# Mutating a nanobody against a CARDB domain-containing protein

The target is a CARDB domain-containing protein from Thermaceae, possibly represented here by a single domain. Its binding site spans several β-strands and an adjoining loop.

Target sequence: MRILHVCTGVMLMATSGLALQSPYHLKVLSWSCQLSPRDAWVRGTVRNIGDRPLQDVRASARVLGRGLRVATNSAPIRARILRPGETASFSVRVPTYFDSKRRCELGFRNPALIQIASLIPDPR

Starting nanobody: EVQLVESGGGLVQPGRSLTLSCAASGFTIIDYYMGWYRQAPGKQRELVAAILGSSTHYADSVKGRFTISRDNAKNSIYLQMNSLRPEDTALYYCAALHVFTPKQYWGQGTQVTVSS

Structure prediction before any mutation:
């Protein structure tokens, strides 16, 4: 990382927009994708790292199998209102017809189905 | 060529039922949140119902009266609208919102009018 961050005065003018334009509102603390013969379970916990309450957040999951096989599902997170700093669990059952999984994907949307920018680590 | 084509709208009396259909072509609906939105004159467009996989979501104003479903073999979704009310009068749009990208597709809409 370069030391360009030494110019505090110029950074203050530039960073005011960055503070207002933070791209992430959610952070997944941990999650897993567990395959069984007829479904996958995508479970974890998520925290509101923004500055506004989020209502009726839904977790969306995609499970990729061998070849081009795909299965998707969604479920509400286990909180109707997720206030700044709060955490909630989520559990998404994804019915599948394939017995091997290569990758699981996770995302979040608001009630209008607009994506909520989220920090999502690799699954455990 | 991607298309979403709605059908099934019309004029009905209060308390009656309608079924809306939306046929998608040019893409497979599996990777998309599929949904019905509506817009009444002078109001903003609102989500009515959505489906991803087996999971459904409804606006509070339609819960218990409307049912969204999908048929992957026909690459289509449906909205069964029961116990229709005058306030359900609107232009109804089919939409496909990709699960993980900003990609989205919209139909041209089908009019539902509930009036005596």

All structures and binding changes here were computed, not measured. Numbering is sequential along each chain rather than by an antibody scheme.

At the start, the nanobody's CDR1 and CDR2 loops lay along target Thr72 to Ser74, CDR1 and CDR3 met target Arg62, and CDR3 also covered the strand carrying target Glu105. Several nanobody side chains surrounded target loop residue Leu113. Each variant was compared with its parent, the best design up to that point.

## 1. Asp31Glu and Leu97Asn

This pair was predicted to bind better and became the parent. In CDR1, Glu31 kept the salt bridge to target Arg62, while in CDR3, Asn97 still rested against target Leu113. Nanobody Thr101 gained a backbone hydrogen bond to target Gln115. This variant alone could not separate the two mutations' effects.

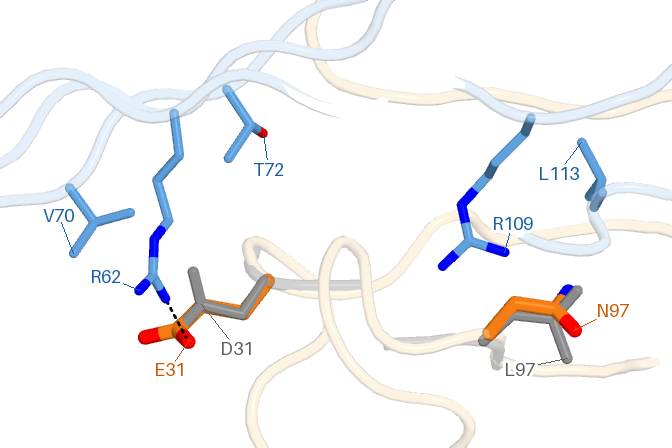
Asp31Glu and Leu97Asn, with old side chains gray, new ones orange, and target residues including Arg62 and Leu113 blue. Here and below, any dashes link polar atoms that lie close in one sampled model; the discussion ignores those that don't recur across predictions.

## 2. Glu31Asp

The calculation strongly disfavored this reversion. Glu31 had paired with target Arg62, but with aspartate no reliable pose emerged. Aspartate had formed that bridge in the starting design, so glutamate's extra methylene may offer a more forgiving reach, at least alongside Asn97.

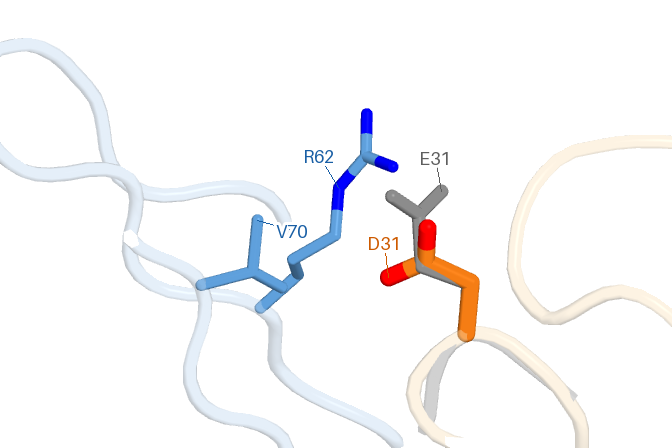
Glu31Asp laid onto the parent's pose, near target Arg62 and Val70.

## 3. Gly53Tyr and Val99Thr

Together, these mutations were predicted to make binding far worse. Gly53 in CDR2 had only grazed target Thr72 and Asn73, while Val99 in CDR3 had made backbone hydrogen bonds to target Arg109 and Gln115. The variant could not be placed confidently, and neither mutation could be blamed individually.

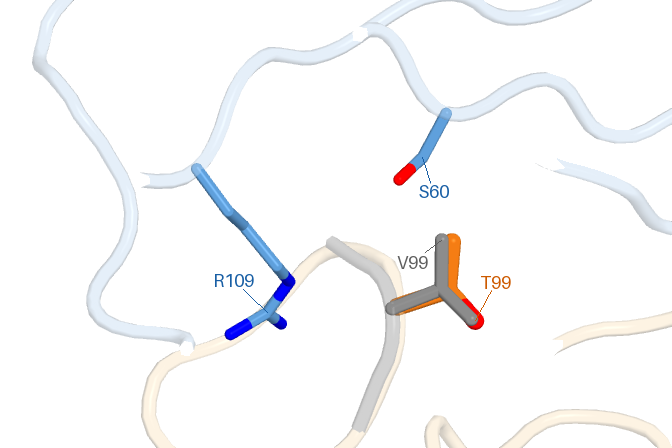
Val99Thr laid onto the parent's pose, near target Ser60 and Arg109.

## 4. His57Trp

Tryptophan at this CDR2 position was strongly disfavored by the calculation. His57 had just brushed target Arg58 and Pro111, yet the variant had no dependable pose. Such light contacts explain little, though the double ring may have been too bulky.

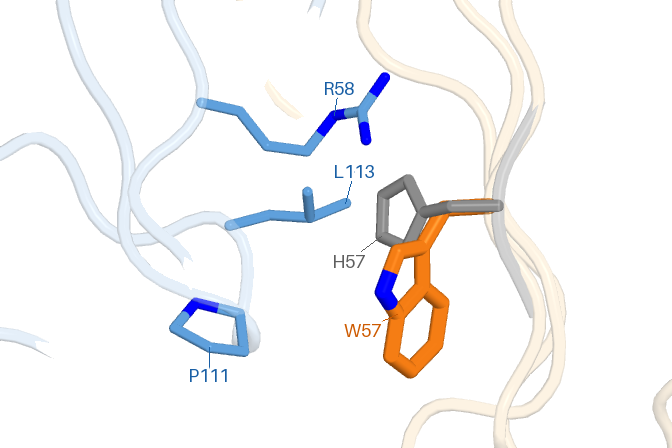
His57Trp overlaid on the parent's pose, beside target Arg58, Pro111 and Leu113.

## 5. Tyr33Arg

This CDR1 variant was predicted to bind far worse. Tyr33 had hydrogen-bonded to target Arg58 and Ser74 and lain against Ser74, Arg109 and Leu113. Arginine gave no convincing complex, plausibly because it replaced an aromatic surface with a positive charge near two target arginines.

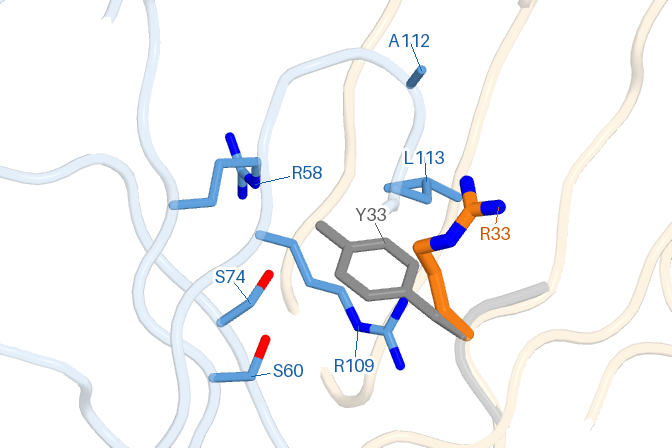
Tyr33Arg overlaid on the parent's pose, among target Arg58, Ser74, Arg109 and Leu113.

## 6. Phe100Met

Methionine was favored by the calculation and carried forward. At this CDR3 position, it preserved phenylalanine's packing against target Ala61, Arg62, Glu105 and Leu106, but lost the Gly107 contact and the backbone hydrogen bond to Gln115. The contacts alone do not explain the gain, although a flexible chain may have fitted more comfortably than a rigid ring.

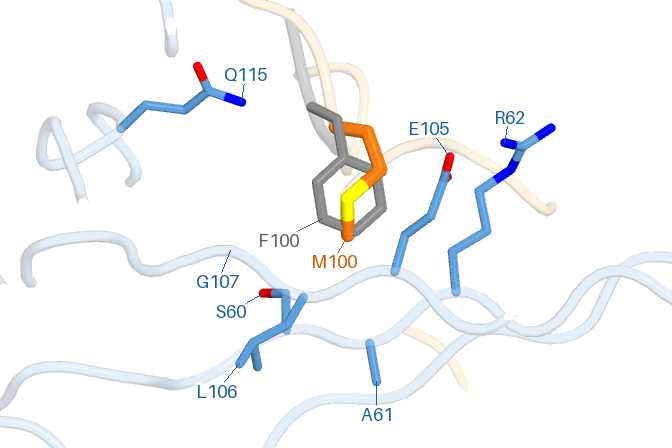
Phe100Met beside target Ala61, Arg62, Glu105 and Leu106.

## 7. His98Asn

Predicted binding became far worse. His98 in CDR3 had made a backbone hydrogen bond to target Arg109, and the variant lacked a trustworthy pose. Asparagine could in principle keep that bond, so histidine may have helped indirectly by supporting the loop's shape.

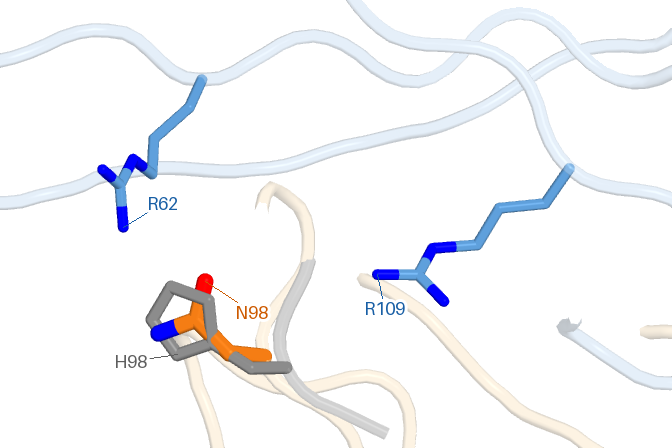
His98Asn near target Arg62 and Arg109.

## 8. Leu52Tyr

The calculation heavily disfavored this CDR2 mutation. Leu52 had nestled against target Thr72, Asn73 and Ser74, whereas tyrosine left the binding mode uncertain. Its larger ring may have pushed the loop off that strand.

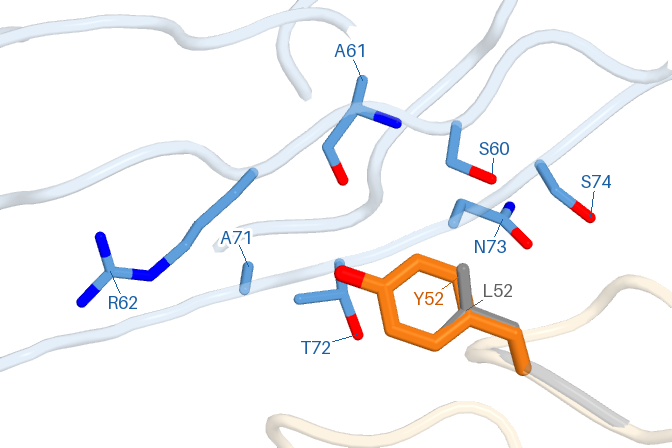
Leu52Tyr laid onto the parent's pose, along target Thr72, Asn73 and Ser74.

## 9. Ser55Phe

This variant was predicted to bind worse. Ser55 in CDR2 had hydrogen-bonded to target Arg58, Asn73 and Ser74, but phenylalanine, lacking a hydroxyl, only leaned on Arg58. Nanobody Ala50, Leu52 and His57 also lost packing, although Tyr33 gained contact with target Ser60. The new packing apparently could not replace the polar network.

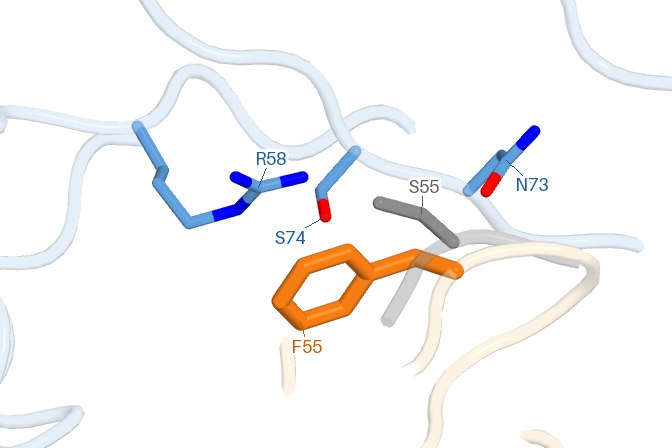
Ser55Phe beside target Arg58, Asn73 and Ser74.

## 10. Glu31Tyr

With tyrosine here, the nanobody was predicted to bind far worse. Glu31 had formed a salt bridge with target Arg62 and touched Val70. No reliable pose remained, consistent with a need for negative charge at this position.

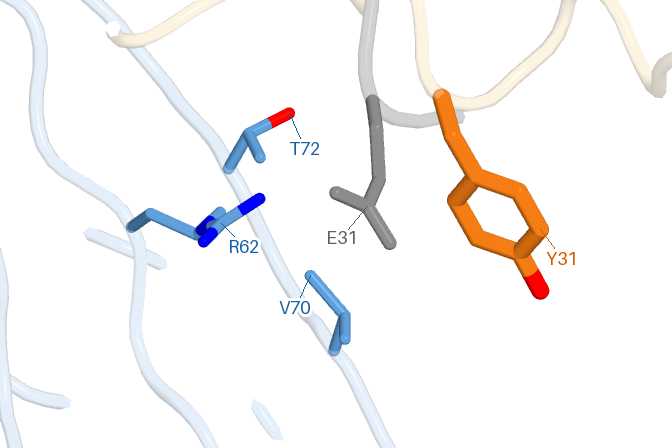
Glu31Tyr near target Arg62, Val70 and Thr72.

## 11. Met100His and Pro102Ser

This CDR3 pair was strongly disfavored by the calculation. Met100 had sat against target Ala61, Arg62, Glu105 and Leu106, while Pro102 had scarcely reached target Gln115. The variant's placement was uncertain. Either a polar ring at the packing site or a loop loosened by losing proline could have been responsible.

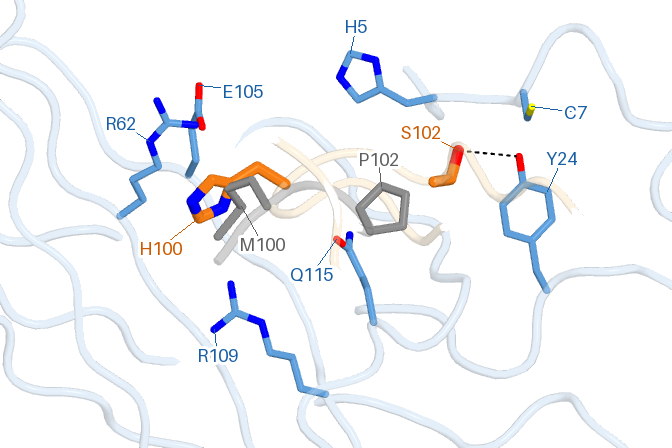
Met100His and Pro102Ser, with target residues including Arg62, Glu105 and Gln115.

## 12. His57Tyr

Predicted binding was essentially unchanged, and the parent was kept. His57 in this parent rested on target Arg58, whereas tyrosine made no consistent target contact. Nanobody Tyr33 gained packing with target Ser60, and nanobody Ala50 lost it with target Leu113. Histidine's contact thus seemed dispensable, even though tryptophan had not been tolerated.

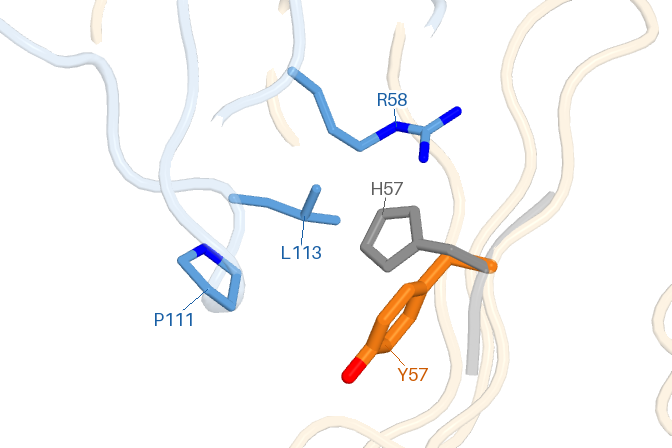
His57Tyr near target Arg58, Pro111 and Leu113.

## 13. Ser55Thr

The calculation sharply disfavored threonine. Serine's hydrogen bonds to target Arg58, Asn73 and Ser74 gave way to a complex that could not be modelled confidently. Because threonine keeps a hydroxyl, its added methyl group may have crowded the site or altered the loop's turn.

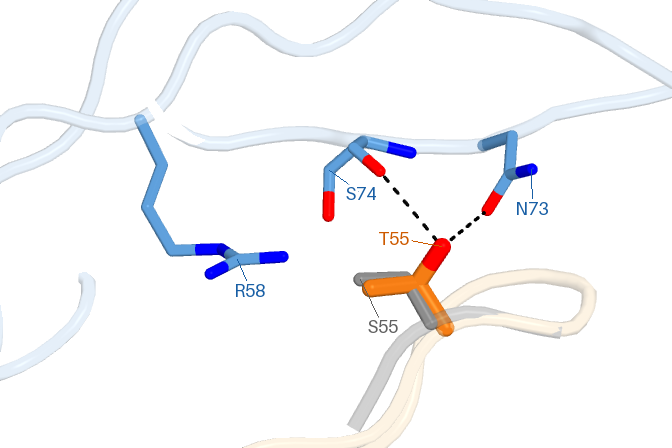
Ser55Thr beside target Arg58, Asn73 and Ser74.

## 14. Asn97Leu

With leucine restored, the variant was predicted to bind better and became the parent. Asn97 had by now only skimmed target Arg109 and Leu113. Leucine packed against Leu113, probably a better hydrophobic match, and nanobody Tyr33 gained contact with target Ser60. Together with variant 2, this suggested that Glu31 had driven the first improvement.

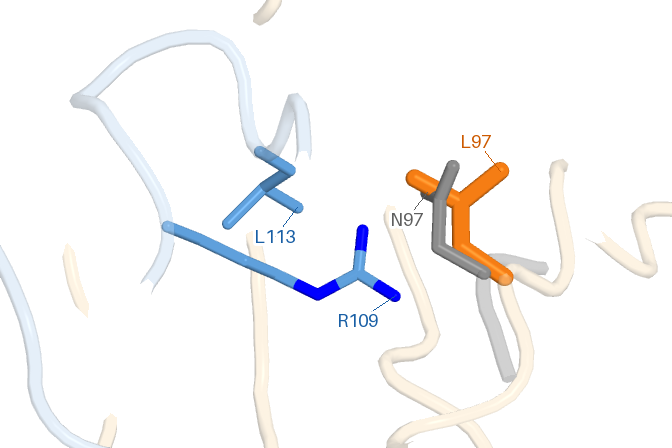
Asn97Leu beside target Arg109 and Leu113.

## 15. Met100Leu

This mutation was strongly disfavored by the calculation. Leucine kept contact with target Arg62 and Glu105 and gained a backbone hydrogen bond to Gln115, but lost Ala61 and Leu106. Its shorter, branched chain perhaps could not reach where both methionine and phenylalanine had. Nanobody Ser55 also traded hydrogen bonds with target Arg58 and Ser74 for one with Asn73.

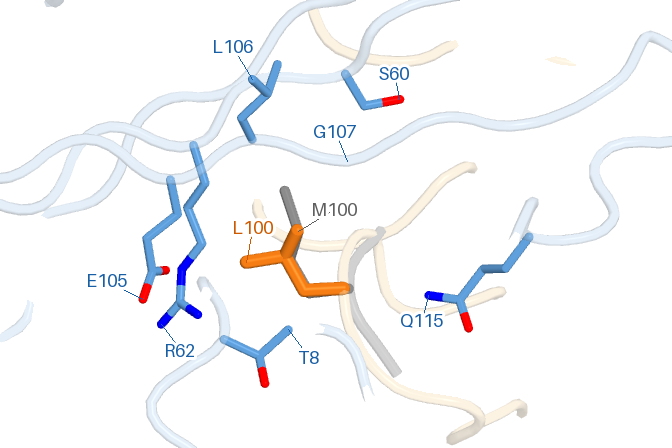
Met100Leu among target Arg62, Glu105, Leu106 and Gln115.

## 16. Gly53His

The histidine variant was predicted to bind far worse. Gly53 had made only glancing contact with target Thr72 and Asn73, yet replacing it left no credible pose. As may also have happened with tyrosine in variant 3, the ring could have lacked room or disturbed a backbone shape suited to glycine.

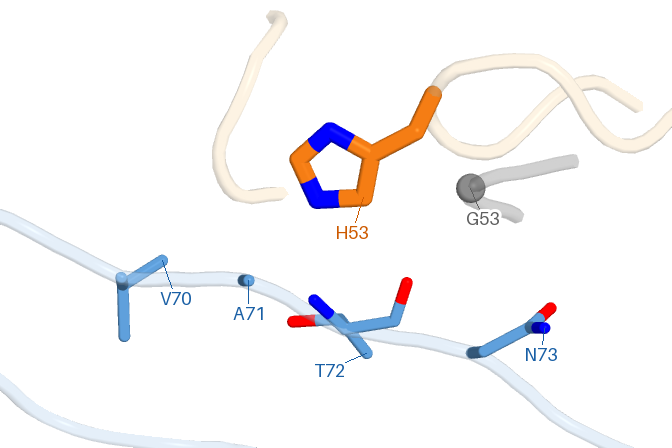
Gly53His near target Val70, Ala71, Thr72 and Asn73.

## The resulting design and what the target wants

The best design was variant 14, which carried Asp31Glu and Phe100Met relative to the start. It was predicted to bind far better than the starting nanobody, with moderate confidence in its modelled interface.

Final nanobody: EVQLVESGGGLVQPGRSLTLSCAASGFTIIEYYMGWYRQAPGKQRELVAAILGSSTHYADSVKGRFTISRDNAKNSIYLQMNSLRPEDTALYYCAALHVMTPKQYWGQGTQVTVSS

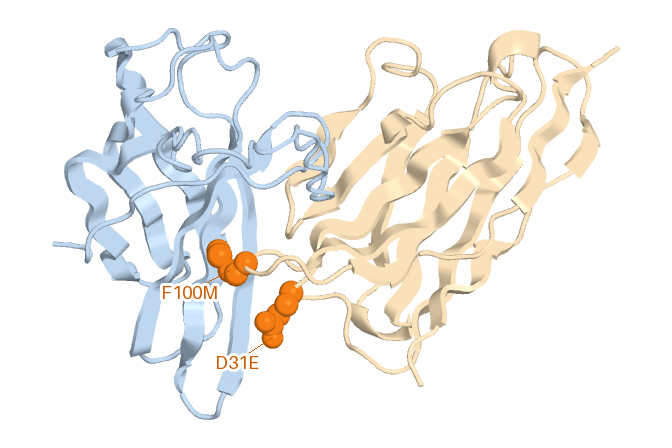
The final complex, with the target pale blue, the nanobody pale orange, and the mutated Glu31 and Met100 side chains as orange spheres.

The predictions favor glutamate at nanobody position 31 to pair with target Arg62, leucine at 97 against target Leu113, and a long, flexible methionine at 100 reaching target Ala61 and Leu106. Around target Ser74, they favor keeping the nanobody's aromatic Tyr33, aliphatic Leu52 and small, hydrogen-bonding Ser55.

They also favor retaining Gly53 and His98, while position 57 accepts histidine or tyrosine. On the nanobody, they argue against arginine at 33, aspartate or tyrosine at 31, leucine at 100, tryptophan at 57, and added bulk at 52, 53 or 55, where CDR2 lies along the target strand.